The target was a DUF3630 family protein from Alphaproteobacteria.

Target sequence: MAVTLLPLSNGHYSLEFEPMDLPSVESAIRDHYGVPDKRQYPTSAEYRFGGCSFTFQNEWDDPCLISGSAEGDEILRNLHKALDTAN

Starting minibinder sequence: SSPVFQQIVEKLTELIEKIAKAENISKVRQELLNVVREYLKVNRDKYRETYQELLRIAIERSEKIAKKYGVDFKKVIKQAFHVISEIFDIVLQE

Backbone model:
Amino acid sequence: MAVTLLPLSNGHYSLEFEPMDLPSVESAIRDHYGVPDKRQYPTSAEYRFGGCSFTFQNEWDDPCLISGSAEGDEILRNLHKALDTAN
Amino acid sequence: SSPVFQQIVEKLTELIEKIAKAENISKVRQELLNVVREYLKVNRDKYRETYQELLRIAIERSEKIAKKYGVDFKKVIKQAFHVISEIFDIVLQE
Repeated sequence: MAVTLLPLSNGHYSLEFEPMDLPSVESAIRDHYGVPDKRQYPTSAEYRFGGCSFTFQNEWDDPCLISGSAEGDEILRNLHKALDTAN
Repeated sequence: SSPVFQQIVEKLTELIEKIAKAENISKVRQELLNVVREYLKVNRDKYRETYQELLRIAIERSEKIAKKYGVDFKKVIKQAFHVISEIFDIVLQE
């Protein structure tokens, strides 16, 4: 599983993963933070978990989950660690 | 293409420049939102085509600009994609 943590130019993180790994990412969210609230928009989705809001994008065959806060960044770091360890 | 669409491309290029330079994007983001809103008032049924074309343009501009400033292309383009997506989602909910 090739899950990476990409620092964006604004200083926040994007959790990058392959489309086939989305179920594993969602399982990690569920296991650590509970079932996320999801809200669909025309070009993205909002995921709410861990007290934070994240943007899910899947354009360009390159899904990602983007944080907008320091708290969200820490959550993505925790998810990345959990997913990397579980392999 | 329309003069309003050309304004969108110009503002998108300005946004990408600021992203690459790690500058504050609040003003140019608002300007881009305003022009996208104006364009989609009369072209709403073409929103998906417009969105996809802007993503293609963002790739071309991000490649040049990331190279120009010596920054990671993927960092620039992923943030640009996020802003474009956010703007379209805001406008399409109005």

All structures and effects described here were computed, and none was measured experimentally.

## Mutant 1: I19Q/D89E

In the starting binder, Ile19 on helix 1 hydrogen-bonded through its backbone to target Ser9, while Asp89 on helix 4 bonded to target Thr43 and Ser44. The I19Q/D89E mutant ranked far lower than the start. It could not be placed reliably on the target. The longer glutamate may have overshot its partners, but neither replacement was tested alone.

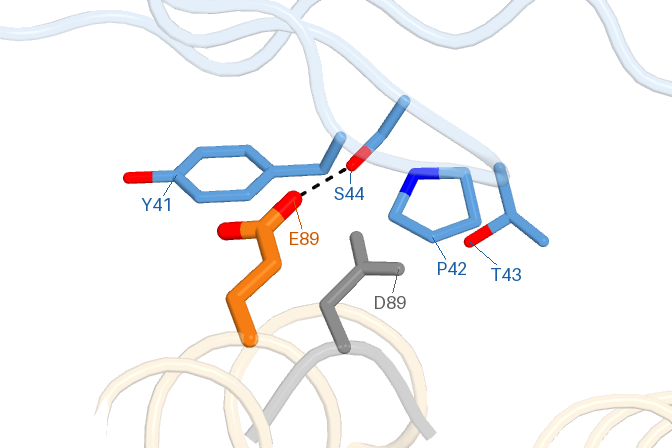
D89E beside target Tyr41 to Ser44, with the old side chain gray, the new one orange and target residues blue. Only one of the repeated predictions is pictured each time, with dashes for its possible hydrogen bonds; a bond that most other predictions lack is treated as absent in the text.

## Mutant 2: S85T

S85T added a methyl group to Ser85 on helix 4, a hydrogen-bond partner of target Thr43 and Gln57. This was predicted to weaken binding greatly. No dependable complex emerged. Since threonine keeps the hydroxyl, the site probably lacked room for a branched side chain.

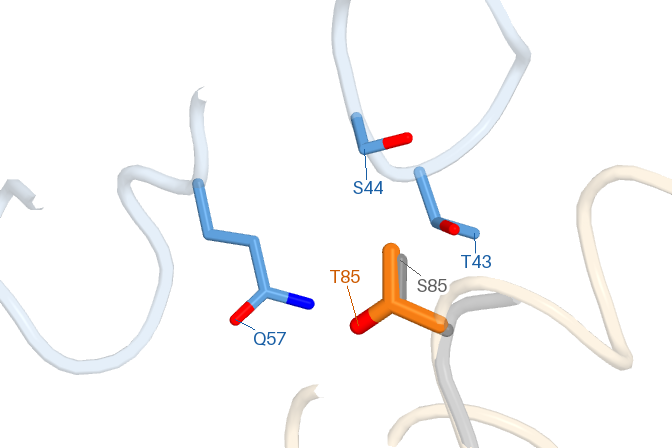
S85T, overlaid on the earlier pose, with target Thr43, Ser44 and Gln57.

## Mutant 3: Y51F/K78L

Y51F/K78L altered Tyr51 on helix 3, which lay against target Thr43 and Glu59, and Lys78 on helix 4, which formed salt bridges with target Glu16 and Asp62. The mutant ranked lower. Its placement was uncertain, though removing a positive charge beside two carboxylates plausibly contributed.

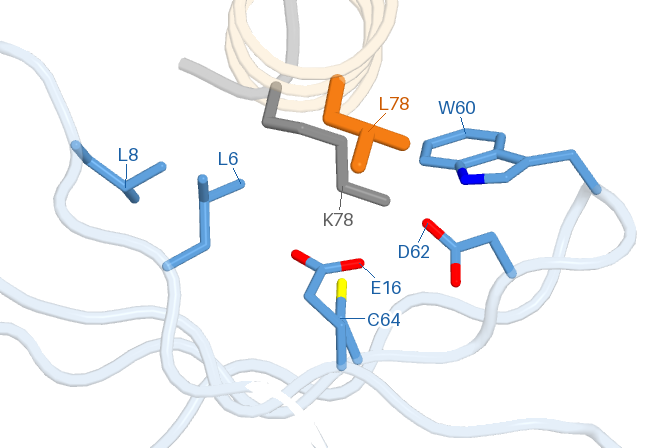
K78L among target Leu6, Glu16 and Asp62.

## Mutant 4: Y51D/H82F

In Y51D/H82F, the same tyrosine changed together with His82 on helix 4, which rested on target strand residues Thr55 and Ile66. Predicted binding fell sharply. There was no trustworthy pose to inspect, but repulsion between the new aspartate and target Glu59 was one possible cause.

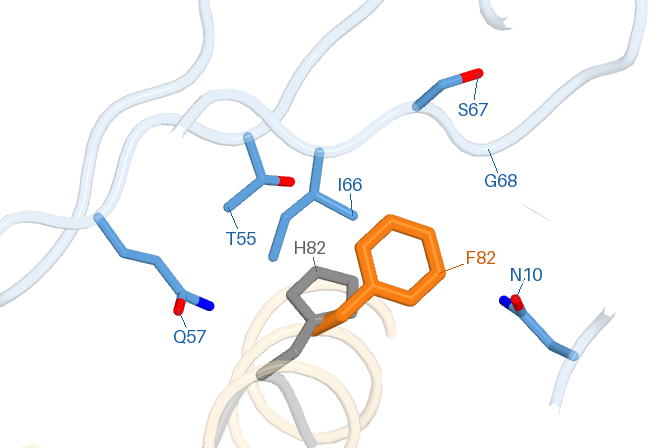
H82F near target Thr55, Gln57 and Ile66.

## Mutant 5: K78R

Besides forming salt bridges, binder Lys78 touched target Leu6 and bonded to the backbone of target Asp62. With K78R, the design ranked far higher and became the current lead. Arginine kept these interactions and also reached target Leu8, Cys64 and Ile66. Its longer side chain and flat guanidinium group apparently suited a site where acidic and hydrophobic residues meet.

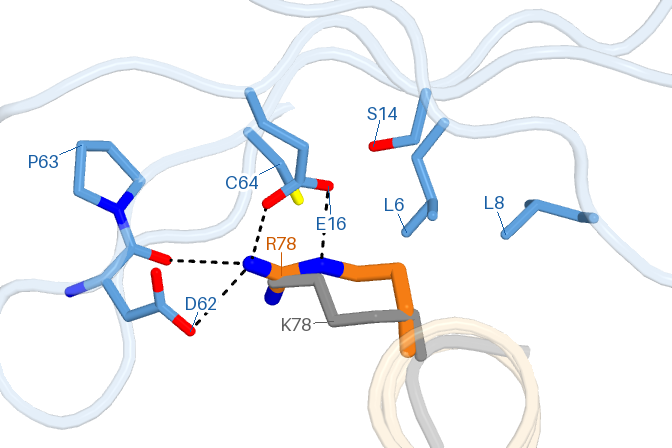
K78R among target Leu6, Leu8, Glu16, Asp62 and Cys64.

## Mutant 6: R56L/K75L

R56L/K75L put leucines in place of Arg56 on helix 3, which touched target Trp60, and Lys75 on helix 4, which lay along target Pro7 to Ser9. The pair was predicted to weaken binding. Binder Leu56 still met the tryptophan, but Leu75 only grazed the target, and hydrogen bonds to target Ser9 and Asn10 disappeared, suggesting a loosened hold on that loop.

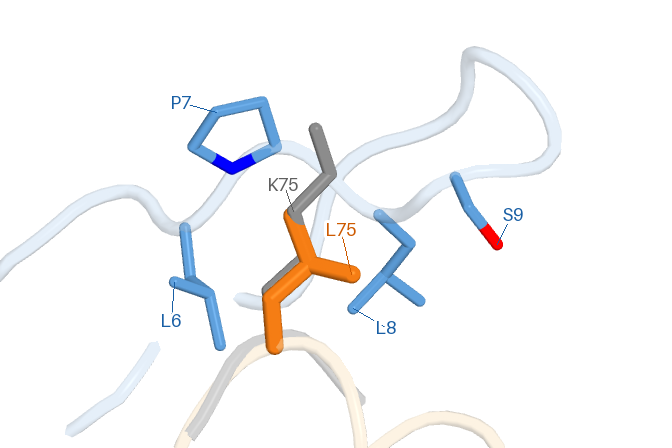
K75L alongside target Leu6 to Ser9.

## Mutant 7: D89N/Q93L

Binder Asp89 and Gln93, both touching target Tyr41 from the end of helix 4, were changed in D89N/Q93L. The ranking scarcely moved, and the current lead stayed. The asparagine still bonded to target Thr43 and Ser44, suggesting that charge was dispensable there. The leucine added contact with target Pro42, perhaps offsetting hydrogen bonds lost by binder Gln79.

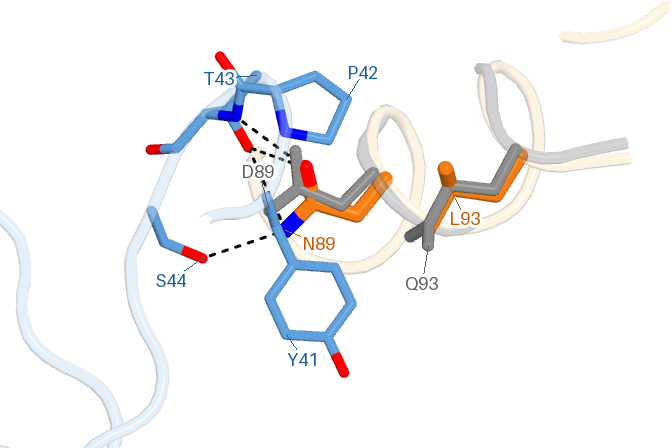
D89N/Q93L beside target Tyr41 to Ser44.

## Mutant 8: S85Y

S85Y placed an aromatic ring where the binder's serine bonded to target Thr43 and Gln57. It ranked far below the current lead. The absence of a credible pose was consistent with a space too tight for tyrosine.

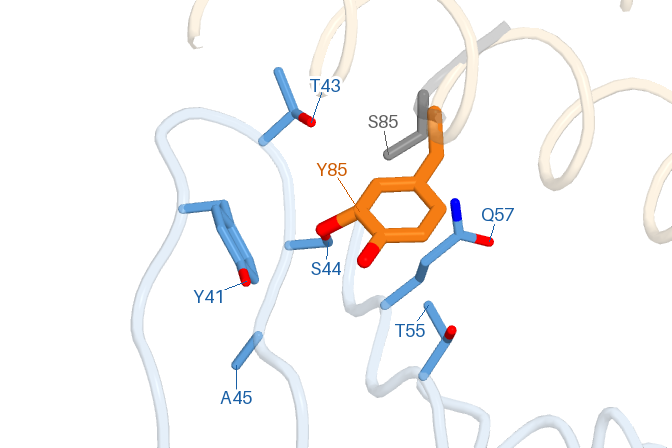
S85Y near target Tyr41, Thr43 and Gln57.

## Mutant 9: Q52F/R78N

Q52F/R78N replaced Gln52 on helix 3, which hydrogen-bonded to target Glu59 and Trp60, along with the binder's salt-bridging Arg78. A large loss of binding was predicted. The binder's position was unresolved, but both replacements could have contributed: phenylalanine lacks glutamine's polar groups, and asparagine is short and uncharged.

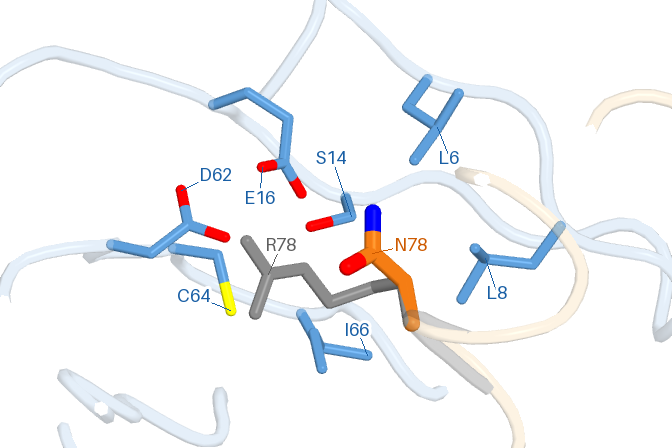
R78N, overlaid on the earlier pose, with target Leu8, Glu16 and Asp62.

## Mutant 10: Q52M/R78V

Q52M/R78V made the same two binder positions, facing target Glu59 and the Glu16–Asp62 pair respectively, hydrophobic. The mutant ranked much lower. No reliable arrangement was found, possibly because neither side chain could satisfy those carboxylates.

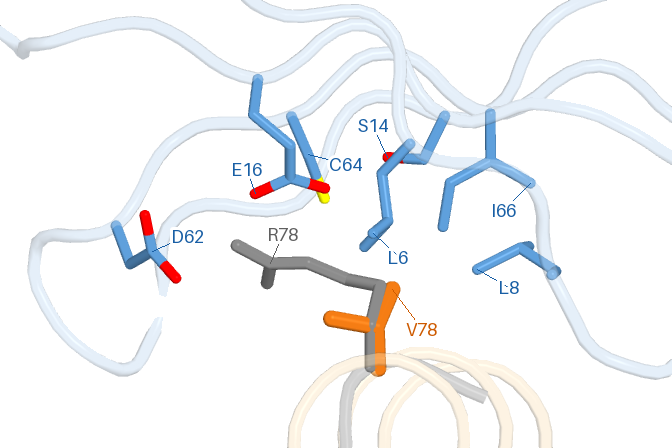
R78V among target Leu8, Glu16, Asp62 and Ile66.

## Mutant 11: K75A/I77Q

On helix 4, K75A/I77Q shortened Lys75, which lay against target Pro7 to Ser9, and replaced Ile77, which had no consistent target contact. The pair was predicted to strengthen binding and was carried forward with K78R. Binder Ala75 settled against target Leu6, and Gln77 brushed target Asp62. Binder Gln79 gained a hydrogen bond to target Ser9 while losing one to Asn10, and binder Lys74 lost its salt bridge to target Glu16. These mixed changes did not clearly explain the gain.

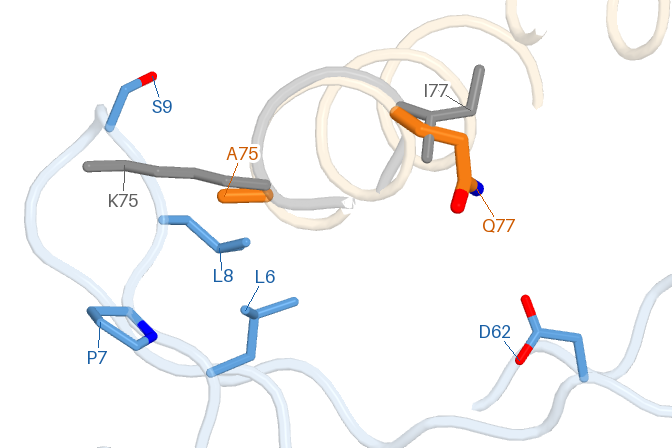
K75A/I77Q with target Leu6 to Ser9 and Asp62.

## Mutant 12: R78H

R78H shortened the binder residue spanning target Glu16, Asp62 and the adjoining hydrophobic patch. The ranking dropped steeply. Histidine hydrogen-bonded to both acids but formed no salt bridges and missed target Leu8, Cys64 and Ile66, implying that both charge and reach mattered.

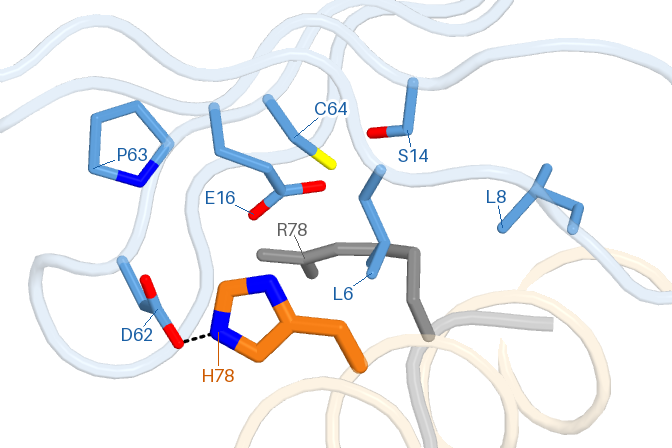
R78H among target Leu6, Leu8, Glu16 and Asp62.

## Mutant 13: Q79G/D89Y

Q79G/D89Y changed two polar residues of helix 4: Gln79, bonded to target Ser9, and Asp89, bonded to target Thr43 and Ser44. Binding was predicted to be much weaker. Glycine merely skimmed target Leu8, tyrosine touched only target Tyr41, and binder Ser85 lost its bonds to target Thr43. New contacts from helix 3 apparently could not compensate for losses at both loops.

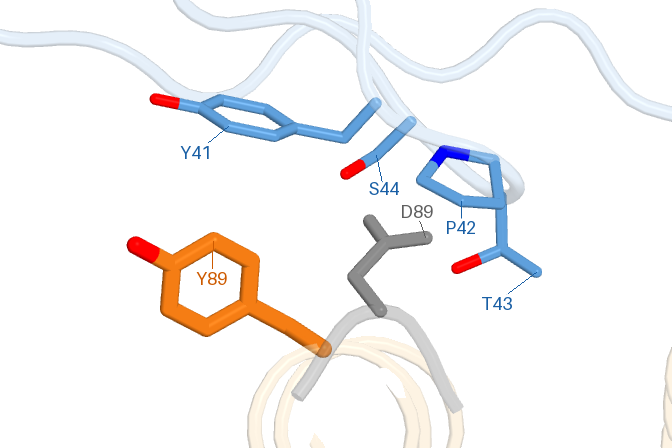
D89Y beside target Tyr41 to Ser44.

## Mutant 14: I59R

Ile59 on helix 3 leaned on target Trp60. The I59R mutant ranked about level with the current lead and was not kept. Arginine maintained that contact, and binder Lys74 regained its salt bridge to target Glu16. Position 59 therefore seemed tolerant of different chemistry.

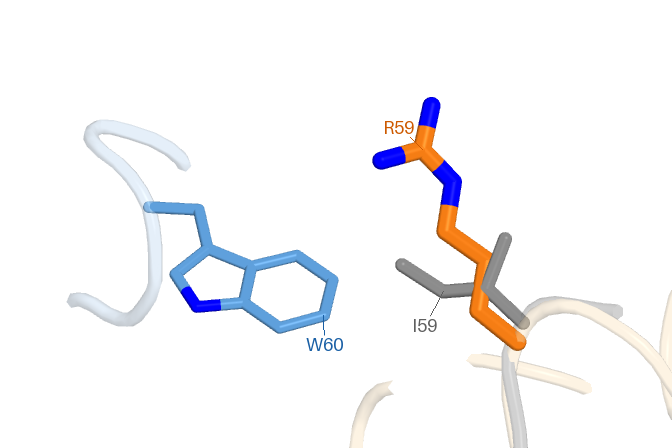
I59R next to target Trp60.

## Mutant 15: L55I/S85D

L55I/S85D altered Leu55 on helix 3, which covered target Glu59 and Trp60, and the binder serine bonded to target Thr43 and Gln57. This combination ranked far lower. Aspartate preserved the hydrogen bonds but brought a negative charge close to target Glu59, which the isoleucine failed to touch. Repulsion and poorer packing may both have contributed.

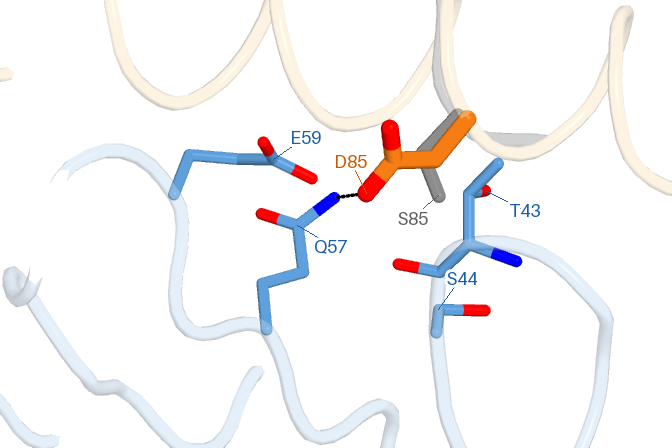
S85D near target Thr43, Gln57 and Glu59.

## Mutant 16: Y47W/I59T

On helix 3, Y47W/I59T replaced Tyr47, by then only just reaching target Pro42, and Ile59, which contacted target Trp60. The mutant ranked higher and became the current lead. Binder Trp47 lay against target Pro42 and Thr43, whereas Thr59 hardly met target Trp60. The larger ring may have covered the loop better, although its effect was not isolated.

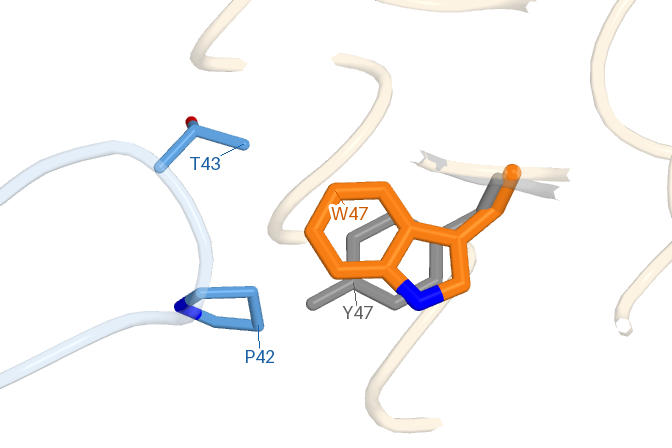
Y47W beside target Pro42 and Thr43.

## Mutant 17: Q52I/F81V

Q52I/F81V changed two partners of target Glu59 and Trp60: binder Gln52, which hydrogen-bonded to them, and Phe81 on helix 4, which pressed against them. The replacements were predicted to weaken binding. Isoleucine made only glancing contact with target Trp60, as did valine with target Gln57, probably leaving this loop poorly held.

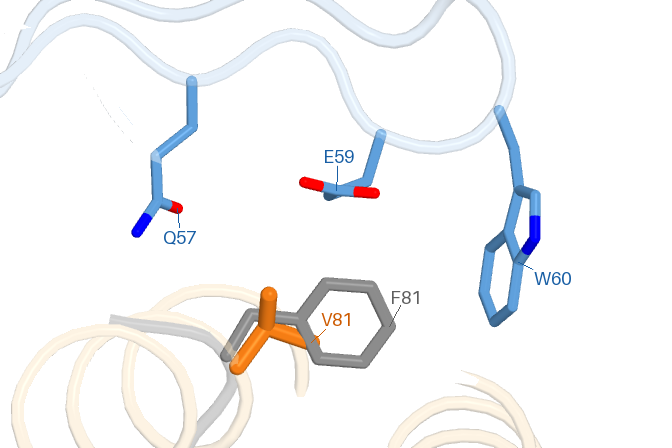
F81V near target Gln57, Glu59 and Trp60.

## Mutant 18: H82F/D89N

H82F/D89N replaced binder His82, resting on target Thr55 and Ile66, and binder Asp89, bonded to target Thr43 and Ser44. Predicted binding was essentially unchanged, so the current lead was retained. Both new residues kept those partners, which likely explained the tolerance. This also suggested that Y51D had been the main liability in mutant 4.

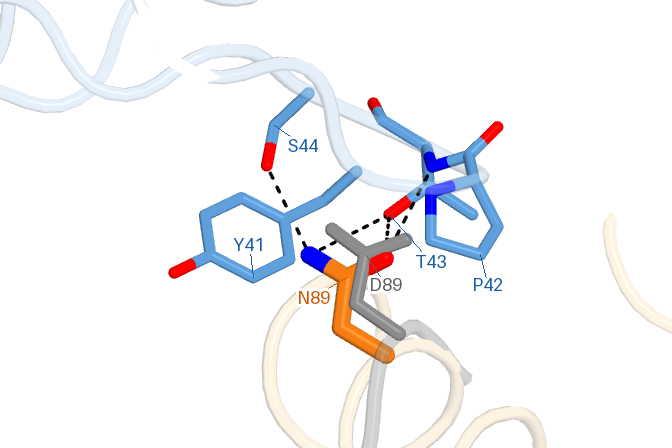
D89N beside target Tyr41 to Ser44.

## The resulting design

The best design carried Y47W/I59T/K75A/I77Q/K78R and ranked far higher than the start, with a confidently predicted interface.

Final sequence: SSPVFQQIVEKLTELIEKIAKAENISKVRQELLNVVREYLKVNRDKWRETYQELLRIATERSEKIAKKYGVDFKAVQRQAFHVISEIFDIVLQE

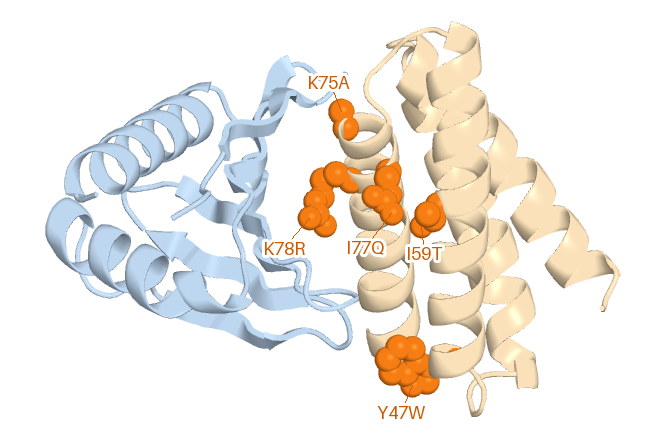
The final complex, with the target pale blue, the binder pale orange and side chains differing from the start as orange spheres.

The predictions favored an interface carried by binder helices 3 and 4. The clearest preferences were arginine at 78, joining target Glu16 and Asp62 to nearby hydrophobic residues, and a small, neutral serine at 85. Aspartate or asparagine at 89 suited target Thr43 and Ser44, and histidine or phenylalanine served at 82. Evidence from paired replacements also favored binder Trp47 over target Pro42, alanine at 75, binder Gln79 beside target Ser9, and binder Tyr51, Gln52, Leu55 and Phe81 around target Glu59 and Trp60. The changes to avoid, as modelled, were shorter, uncharged residues at 78, branching or bulk at 85, and probably larger residues at 89 or acids near target Glu59.